# Antibody Fv substitutions against a DUF4926 protein

The binder covers a patch of strands and neighboring loops on a DUF4926 domain-containing protein from Cyanophyceae. This surface presents a tyrosine and several arginines alongside hydrophobic and acidic residues.

Target sequence: MTQPKLLDTVALLIKLPSDRLSLVEENSLALEELPIGLVGTIVHIYDRDDALCRYLVEFSDSQGREYAMATLQAQDFLVLQYELVTV

Starting design: VH: EVQLVQSGAEVKKPGASVKVSCKASGYTRIHKEYHWVRQAPGQGLEWIGGILVVDGFTYYRRKFQGRVTMTADTSTSTVYMELSSLRSEDTAVYYCARVPLPGRYPLIVIYYWGQGTLVTVSS VL: DVQVTQSPSSLSASVGDRVTITCRSSQSLLGPDGYIYLSWYLHKPGKAPQLLIYDASSRASGVPDRFSGSGSGTDFTLTISSLQPEDFATYYCLQSKSSPMTFGQGTKVEIK

Predicted structure:
Amino acid sequence: MTQPKLLDTVALLIKLPSDRLSLVEENSLALEELPIGLVGTIVHIYDRDDALCRYLVEFSDSQGREYAMATLQAQDFLVLQYELVTV
Amino acid sequence: EVQLVQSGAEVKKPGASVKVSCKASGYTRIHKEYHWVRQAPGQGLEWIGGILVVDGFTYYRRKFQGRVTMTADTSTSTVYMELSSLRSEDTAVYYCARVPLPGRYPLIVIYYWGQGTLVTVSS
Amino acid sequence: DVQVTQSPSSLSASVGDRVTITCRSSQSLLGPDGYIYLSWYLHKPGKAPQLLIYDASSRASGVPDRFSGSGSGTDFTLTISSLQPEDFATYYCLQSKSSPMTFGQGTKVEIK
């Protein structure tokens, strides 16, 4: 039911090797992979009527790097829901 | 910085296909978003479609659906646009373009541009 | 599809003139992230297009401060406060909020 949407907080379900990353500054970061469970934010959605969407996800890592981005499919992450449902 | 260098001008007959290349240099990491834009003589800029390099996901303007194919070769940092079933109306300068890496906000901005490739379709 | 319409289609102006170009969108270009998905480009024949303004009002790197953009939601303007010889060109707005991305039809700024 819950389709990923813009500004959703997500956690990686896969490792992201460095060749999957778009970095904010080319020379500012070590070429490391991003781990399973790293939290990011959906910042853009690529829609197509007849295919699965693609999601641009922005990450901040604990090593002082401001931003990295990756383009992911919905199966690559878990949407972290904050809504409380009242009965 | 990123530089985009496109293949040279092409002359084609109606019904043929053309494949234009766009080679990226400078910052060449994969998982980039590229766009193709054209300008026919006396006309404005027209967006054709885009490609996400990571897995080749494409999305095209409807009028080009079925005639355009965009592909990427990550080993050479090159993206391609192929337009088939050419008509005289397809005579245009074709540009490849790319988004920057956004800062703190998701900016979908076409920032880097290739020099353009003239495709002439004539009988 | 989101349509964007520029006005005027062309104008004649002299060096030093103040020039105003408008762009109207058929839908709001304000995203839920607060970003305004409207940009302005300059294009001269034989050259690649050049980004001038993004996020409706932010100047791209290296763009002179005589260029300014403004607007909310659906109505946007590009202003050149004092036209220079290198500014004679065709100007385009682009909406990038939804696919397909759509350019305005262009505004040609010609020397008077």

All structures and outcomes here come from computation, with no experimental measurement. Binder residues are marked VH or VL, and unmarked residues belong to the target. Numbering is sequential along each chain.

## Trial 1: VH F57→E / VH P106→F

Q: What do a CDR-H2 glutamate and a CDR-H3 phenylalanine do?

A: The pair underperforms the starting design in silico and is dropped. VH F57 lies against Y46, R48 and R54, but the variant cannot be placed reliably. Losing that ring may matter, though either substitution could be responsible.

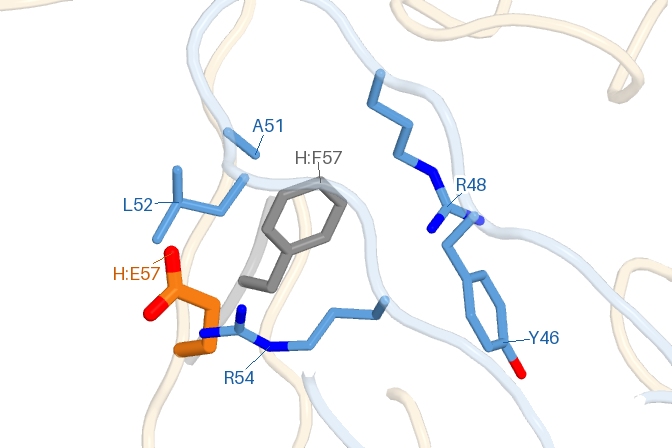
VH F57→E, with the old side chain gray, the new one orange, and target residues including Y46, R48 and R54 blue. Throughout, dashed lines are the polar contacts of just the one model drawn; a bond that most other predictions lack is treated as absent in the text.

## Trial 2: VH T58→W / VH P106→R

Q: How does tryptophan in CDR-H2 fare with arginine in CDR-H3?

A: This combination is computed to be favorable and becomes the parent sequence. VH W58 keeps the backbone hydrogen bond to R48 and trades threonine's side-chain bond for packing, which suits a broad ring beside arginine. VH R106 forms a salt bridge with E58, where proline had no steady contact. Either could contribute.

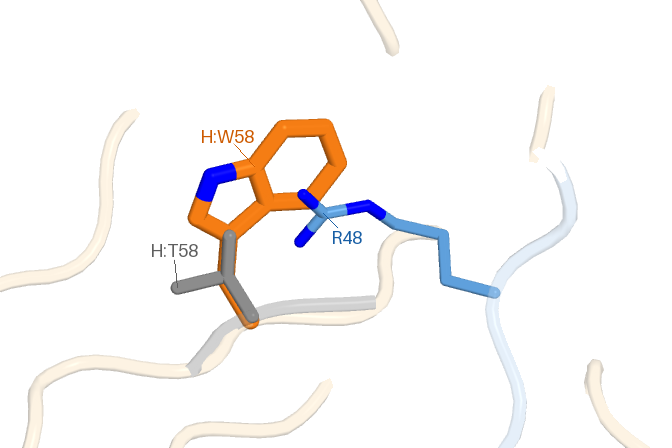
VH T58→W beside R48.

## Trial 3: VH R29→K / VL D33→S

Q: What follows from lysine in CDR-H1 and serine in CDR-L1?

A: The computed effect is neutral, so the parent sequence stays. VH K29 gives up arginine's contacts with L23, and VL S33 only grazes L7, where aspartate rested on L6 and L7. The VH R106 salt bridge also disappears. Gains elsewhere, including a VH R62 bridge to D49, may compensate.

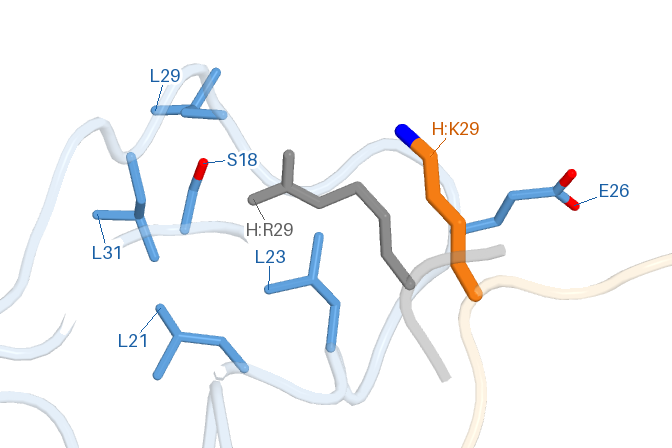
VH R29→K with L23 and E26.

## Trial 4: VH G26→A / VH E33→R

Q: What happens when CDR-H1 takes an alanine and a charge reversal?

A: The variant is computed to be strongly unfavorable and is discarded. VH E33 hydrogen-bonds to Y46 and packs against it, whereas VH G26 has no stable contact. No dependable binding geometry emerges, plausibly because arginine disrupts the Y46 contact and adds positive charge near target arginines.

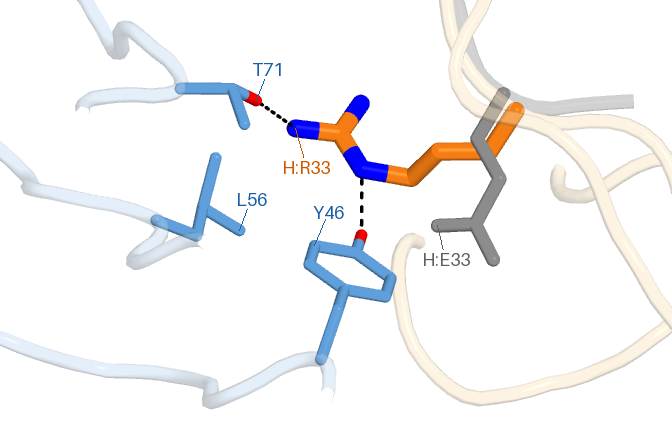
VH E33→R with Y46, L56 and T71.

## Trial 5: VH F57→L / VH G103→L

Q: How do leucines in CDR-H2 and CDR-H3 compare with the parent sequence?

A: They underperform by a wide margin in silico and are not kept. The modelled placement becomes uncertain. Leucine lacks the flat face that VH F57 offers Y46, R48 and R54, and it may cause crowding where VH G103 skims E58, E66 and M69.

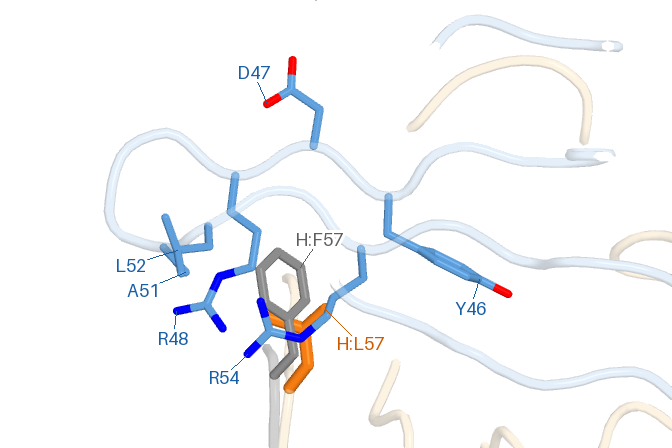
VH F57→L among Y46, R48 and R54.

## Trial 6: VH F57→V / VH I108→L

Q: What about valine in CDR-H2 with leucine in CDR-H3?

A: The pair is computed to be highly unfavorable, leaving the parent sequence in place. No reliable complex is predicted. Valine is probably too short to span Y46, R48 and R54, although reshaping VH I108, which rests on H44, could also matter.

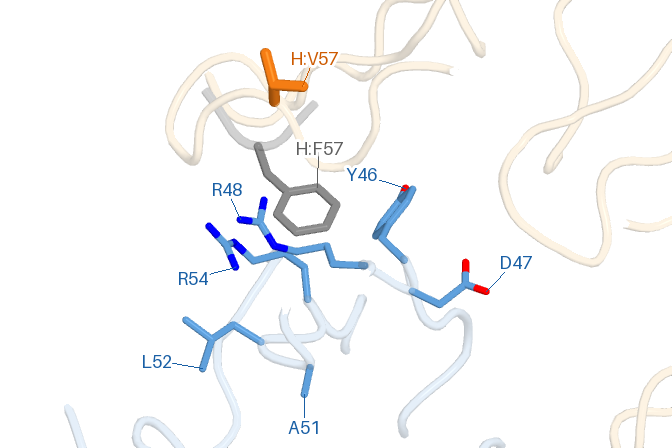
VH F57→V with Y46, R48 and R54.

## Trial 7: VH L52→W / VH D55→Y

Q: How does CDR-H2 respond to two more aromatic residues?

A: The design greatly underperforms in silico and is set aside. In the parent sequence, VH L52 sits against Y46 and R54, and VH D55 pairs with the charge of R54. Added bulk and loss of the acid may explain why the variant finds no clear position.

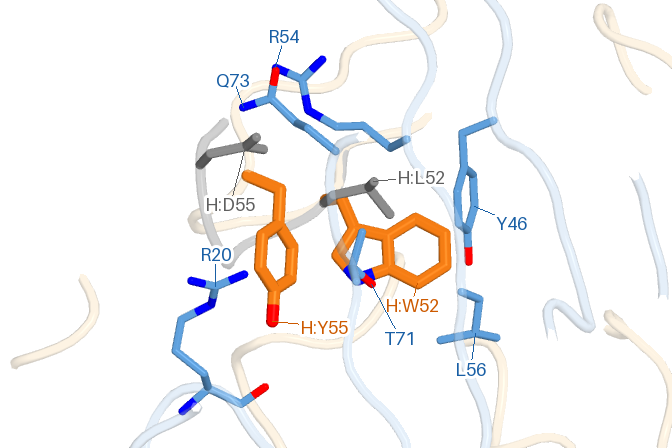
VH L52→W / VH D55→Y laid onto the earlier design's pose, near Y46 and R54.

## Trial 8: VH D55→E / VH F57→V

Q: What do a longer acid and a valine do in CDR-H2?

A: Together they are computed to be very unfavorable and are dropped. The docking is unresolved. Glutamate keeps the charge that pairs VH D55 with R54 but alters its reach, while valine again removes the ring beside Y46, R48 and R54. Retaining charge is apparently insufficient here.

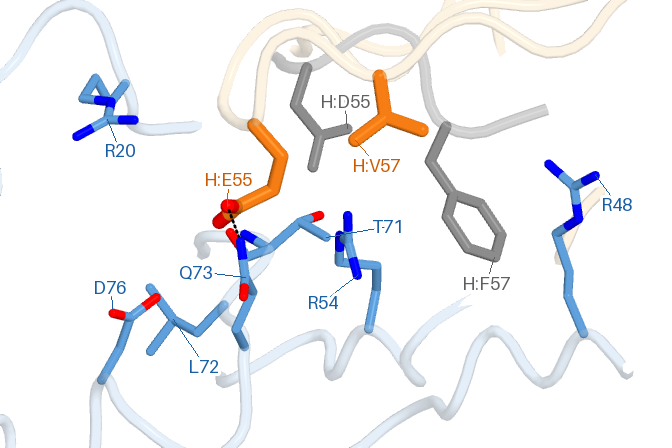
VH D55→E / VH F57→V with R48 and R54.

## Trial 9: VH H31→F / VL D33→N

Q: What is the effect of phenylalanine in CDR-H1 and asparagine in CDR-L1?

A: In silico the variant roughly ties with the parent sequence, which stays. VH H31 hydrogen-bonds to S22 and Y46, whereas phenylalanine packs against S22 and L56. VL N33 loses aspartate's packing on L6 and L7, merely brushing L7 and V43. The new packing may offset these losses.

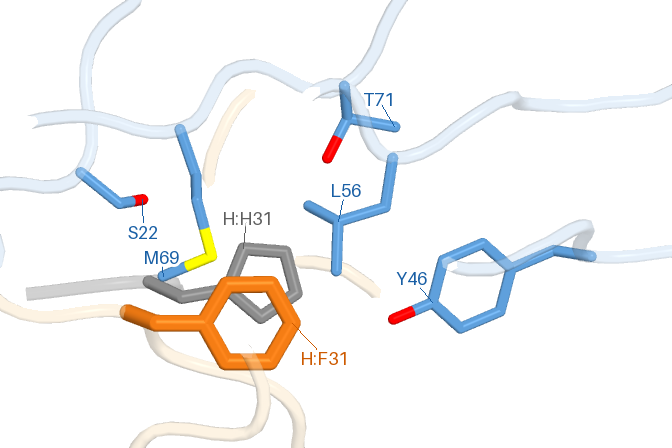
VH H31→F with S22, Y46 and L56.

## Trial 10: VH I30→G / VH R104→H

Q: How does glycine in CDR-H1 fare with histidine in CDR-H3?

A: The pair outperforms the parent sequence in silico and is carried forward. VH G30 exchanges isoleucine's packing on E26 for a backbone hydrogen bond with L21, perhaps helped by glycine's flexibility. VH H104 loses arginine's faint contact with E66. The VH R29 bond to L23 and VH R106 bridge to E58 also vanish, so contacts explain the gain poorly.

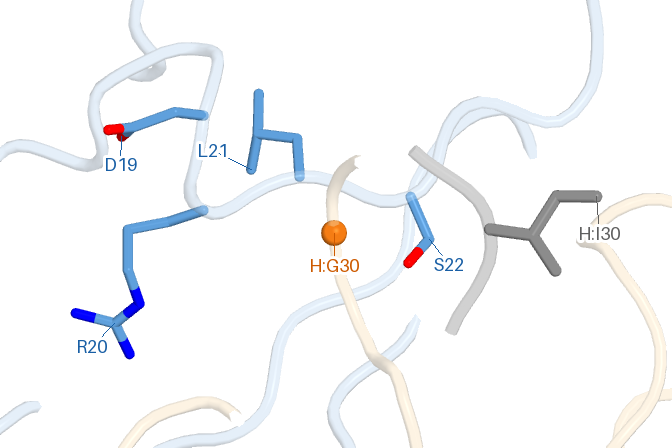
VH I30→G near L21 and S22, with the old binder laid onto the new pose.

## Trial 11: VH H31→Y / VH W58→D

Q: What comes of tyrosine in CDR-H1 and aspartate in CDR-H2?

A: The result is computed to be strongly unfavorable, and neither is kept. VH Y31 retains histidine's partners S22, Y46, L56 and T71 and adds a backbone bond to L21. VH D58 replaces packing on R48 with a salt bridge. These contacts do not readily explain the drop, though tryptophan's broad surface may be missed.

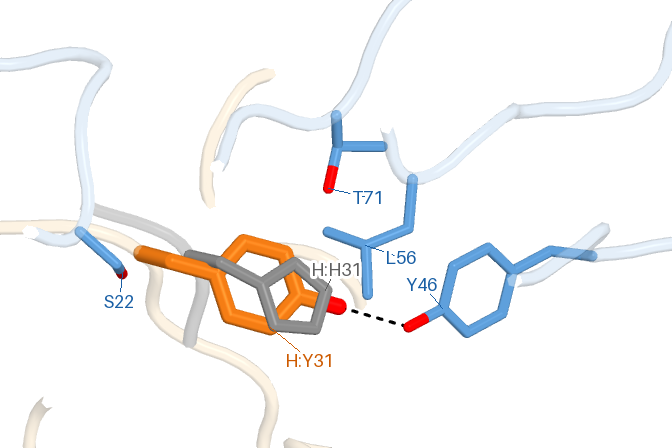
VH H31→Y with S22, Y46, L56 and T71.

## Trial 12: VH V54→E / VH F57→Q

Q: What happens with two polar substitutions in CDR-H2?

A: They underperform heavily in silico, and the parent sequence stands. VH V54 packs against R20 and T71, and VH F57 against Y46, R48 and R54. The variant has no trustworthy placement, suggesting that these polar groups cannot replace nonpolar packing, even beside arginines.

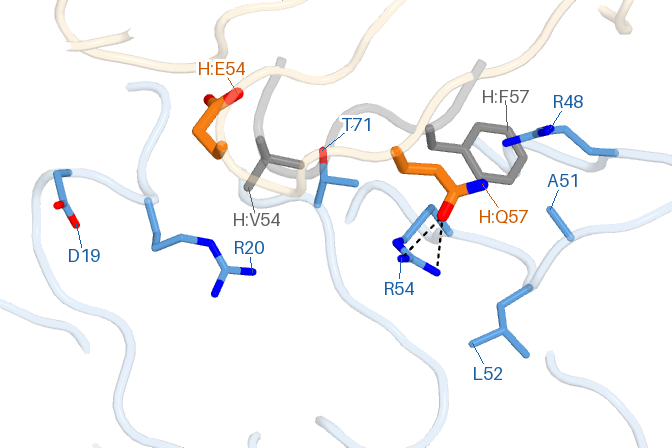
VH V54→E / VH F57→Q with R20, R48, R54 and T71.

## Trial 13: VH F57→E / VH Y59→S

Q: How do glutamate and serine fare in place of two CDR-H2 rings?

A: This variant is computed to be highly unfavorable and is discarded. Both original rings touch Y46, and without them the predicted arrangement is uncertain. Uncovering that tyrosine is a likely cause.

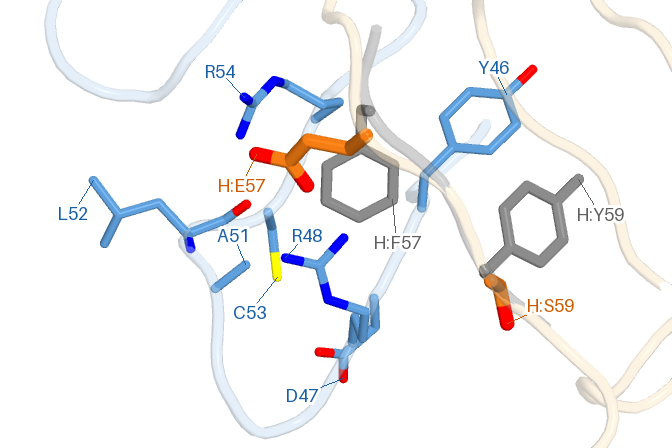
VH F57→E / VH Y59→S laid onto the earlier design's pose, near Y46, R48 and R54.

## Trial 14: VH Y59→F / VH P100→R

Q: What do phenylalanine in CDR-H2 and arginine in CDR-H3 change?

A: The variant outperforms in silico and becomes the parent sequence. VH F59 still packs against Y46 without the hydroxyl, and VH R100, like proline, makes no steady contact. Elsewhere, VH R29 regains L23 and VH L101 meets M69, while VH H31 loses its S22 bond and Y46 packing. The benefit may come indirectly from loop adjustments.

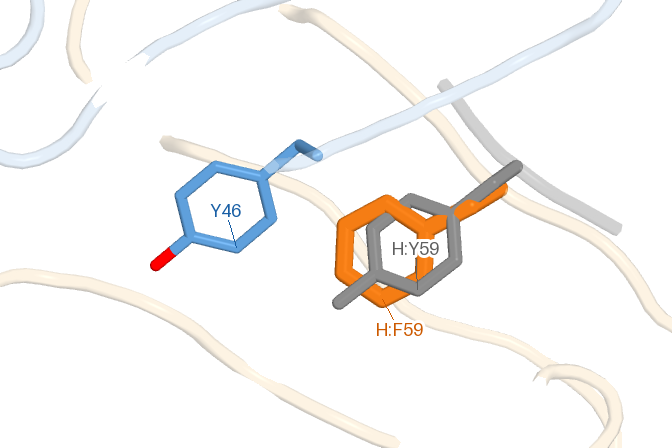
VH Y59→F beside Y46.

## Trial 15: VH Y27→F / VH R29→K

Q: What do two conservative CDR-H1 substitutions do?

A: Little changes in silico, so the parent sequence is retained. VH F27 keeps the E26 contact and adds E25. VH K29 preserves arginine's packing and backbone bond with L23, neither of which should require a guanidinium group.

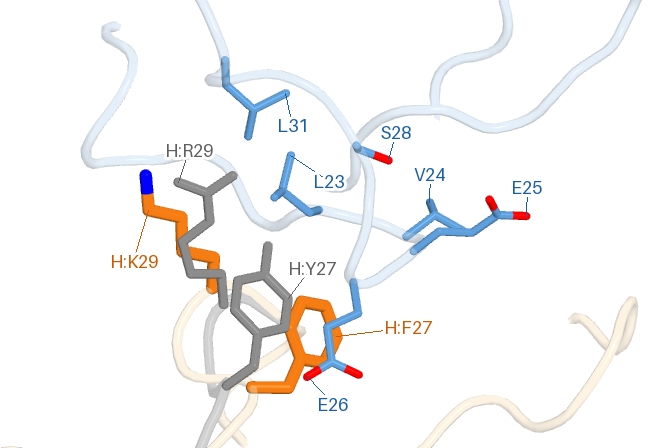
VH Y27→F / VH R29→K with L23, E25 and E26.

## Trial 16: VH G30→M / VL D33→F

Q: How do larger hydrophobic residues fare in CDR-H1 and CDR-L1?

A: They are computed to be about neutral and are not adopted. VH M30 lies along L23 through E26, where glycine only grazed S22 and L23. VL F33 adds V43 to the L6 and L7 contacts. Among other shifts, VH I108 loses L56. Extra packing here apparently brings no net benefit.

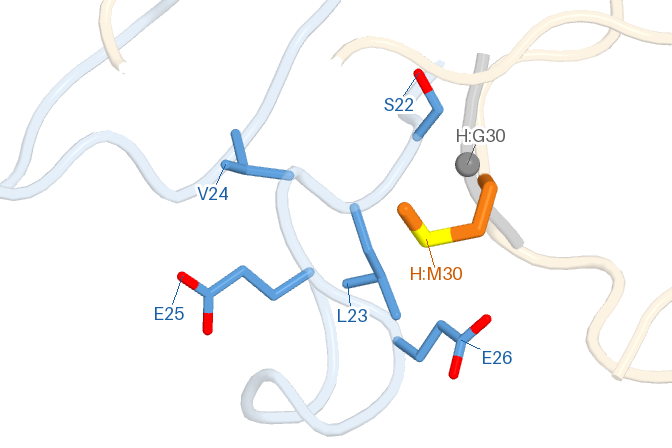
VH G30→M along target residues S22 to E26.

## Combined substitutions: VH I30→G / T58→W / Y59→F / P100→R / R104→H / P106→R

The best design carries the substitutions from trials 2, 10 and 14. It far outperforms the start in silico, and its interface is predicted with confidence.

Final design: VH: EVQLVQSGAEVKKPGASVKVSCKASGYTRGHKEYHWVRQAPGQGLEWIGGILVVDGFWFYRRKFQGRVTMTADTSTSTVYMELSSLRSEDTAVYYCARVRLPGHYRLIVIYYWGQGTLVTVSS VL: DVQVTQSPSSLSASVGDRVTITCRSSQSLLGPDGYIYLSWYLHKPGKAPQLLIYDASSRASGVPDRFSGSGSGTDFTLTISSLQPEDFATYYCLQSKSSPMTFGQGTKVEIK

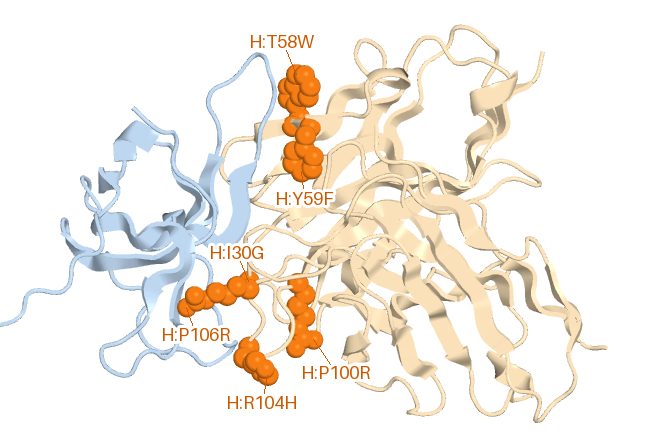
The final complex, with the target pale blue, the binder pale orange and side chains that differ from the start as orange spheres.

## What this target wants from a binder

The predictions favor an interface centered on Y46, R48 and R54. Aromatic VH F57 contacts all three, supported by aliphatic VH L52 and the rings of VH W58 and VH F59. VH H31 and VH E33 hydrogen-bond to Y46, acidic VH D55 pairs with R54, and small, nonpolar VH V54 covers T71. In CDR-H3, VH L101 and VH I108 add hydrophobic packing, while VH R106 bridges to E58 and E66 in the final model, although its E58 pairing comes and goes along the series.

VH positions 27 and 29 appear to accept conservative substitutions, and VL position 33 accepts varied ones. The predictions disfavor every variant lacking VH F57, as well as those that reverse the VH E33 charge, put bulky rings at VH positions 52 and 55, or combine VH Y31 with VH D58. Because all substitutions come in pairs, each single-position preference remains an inference.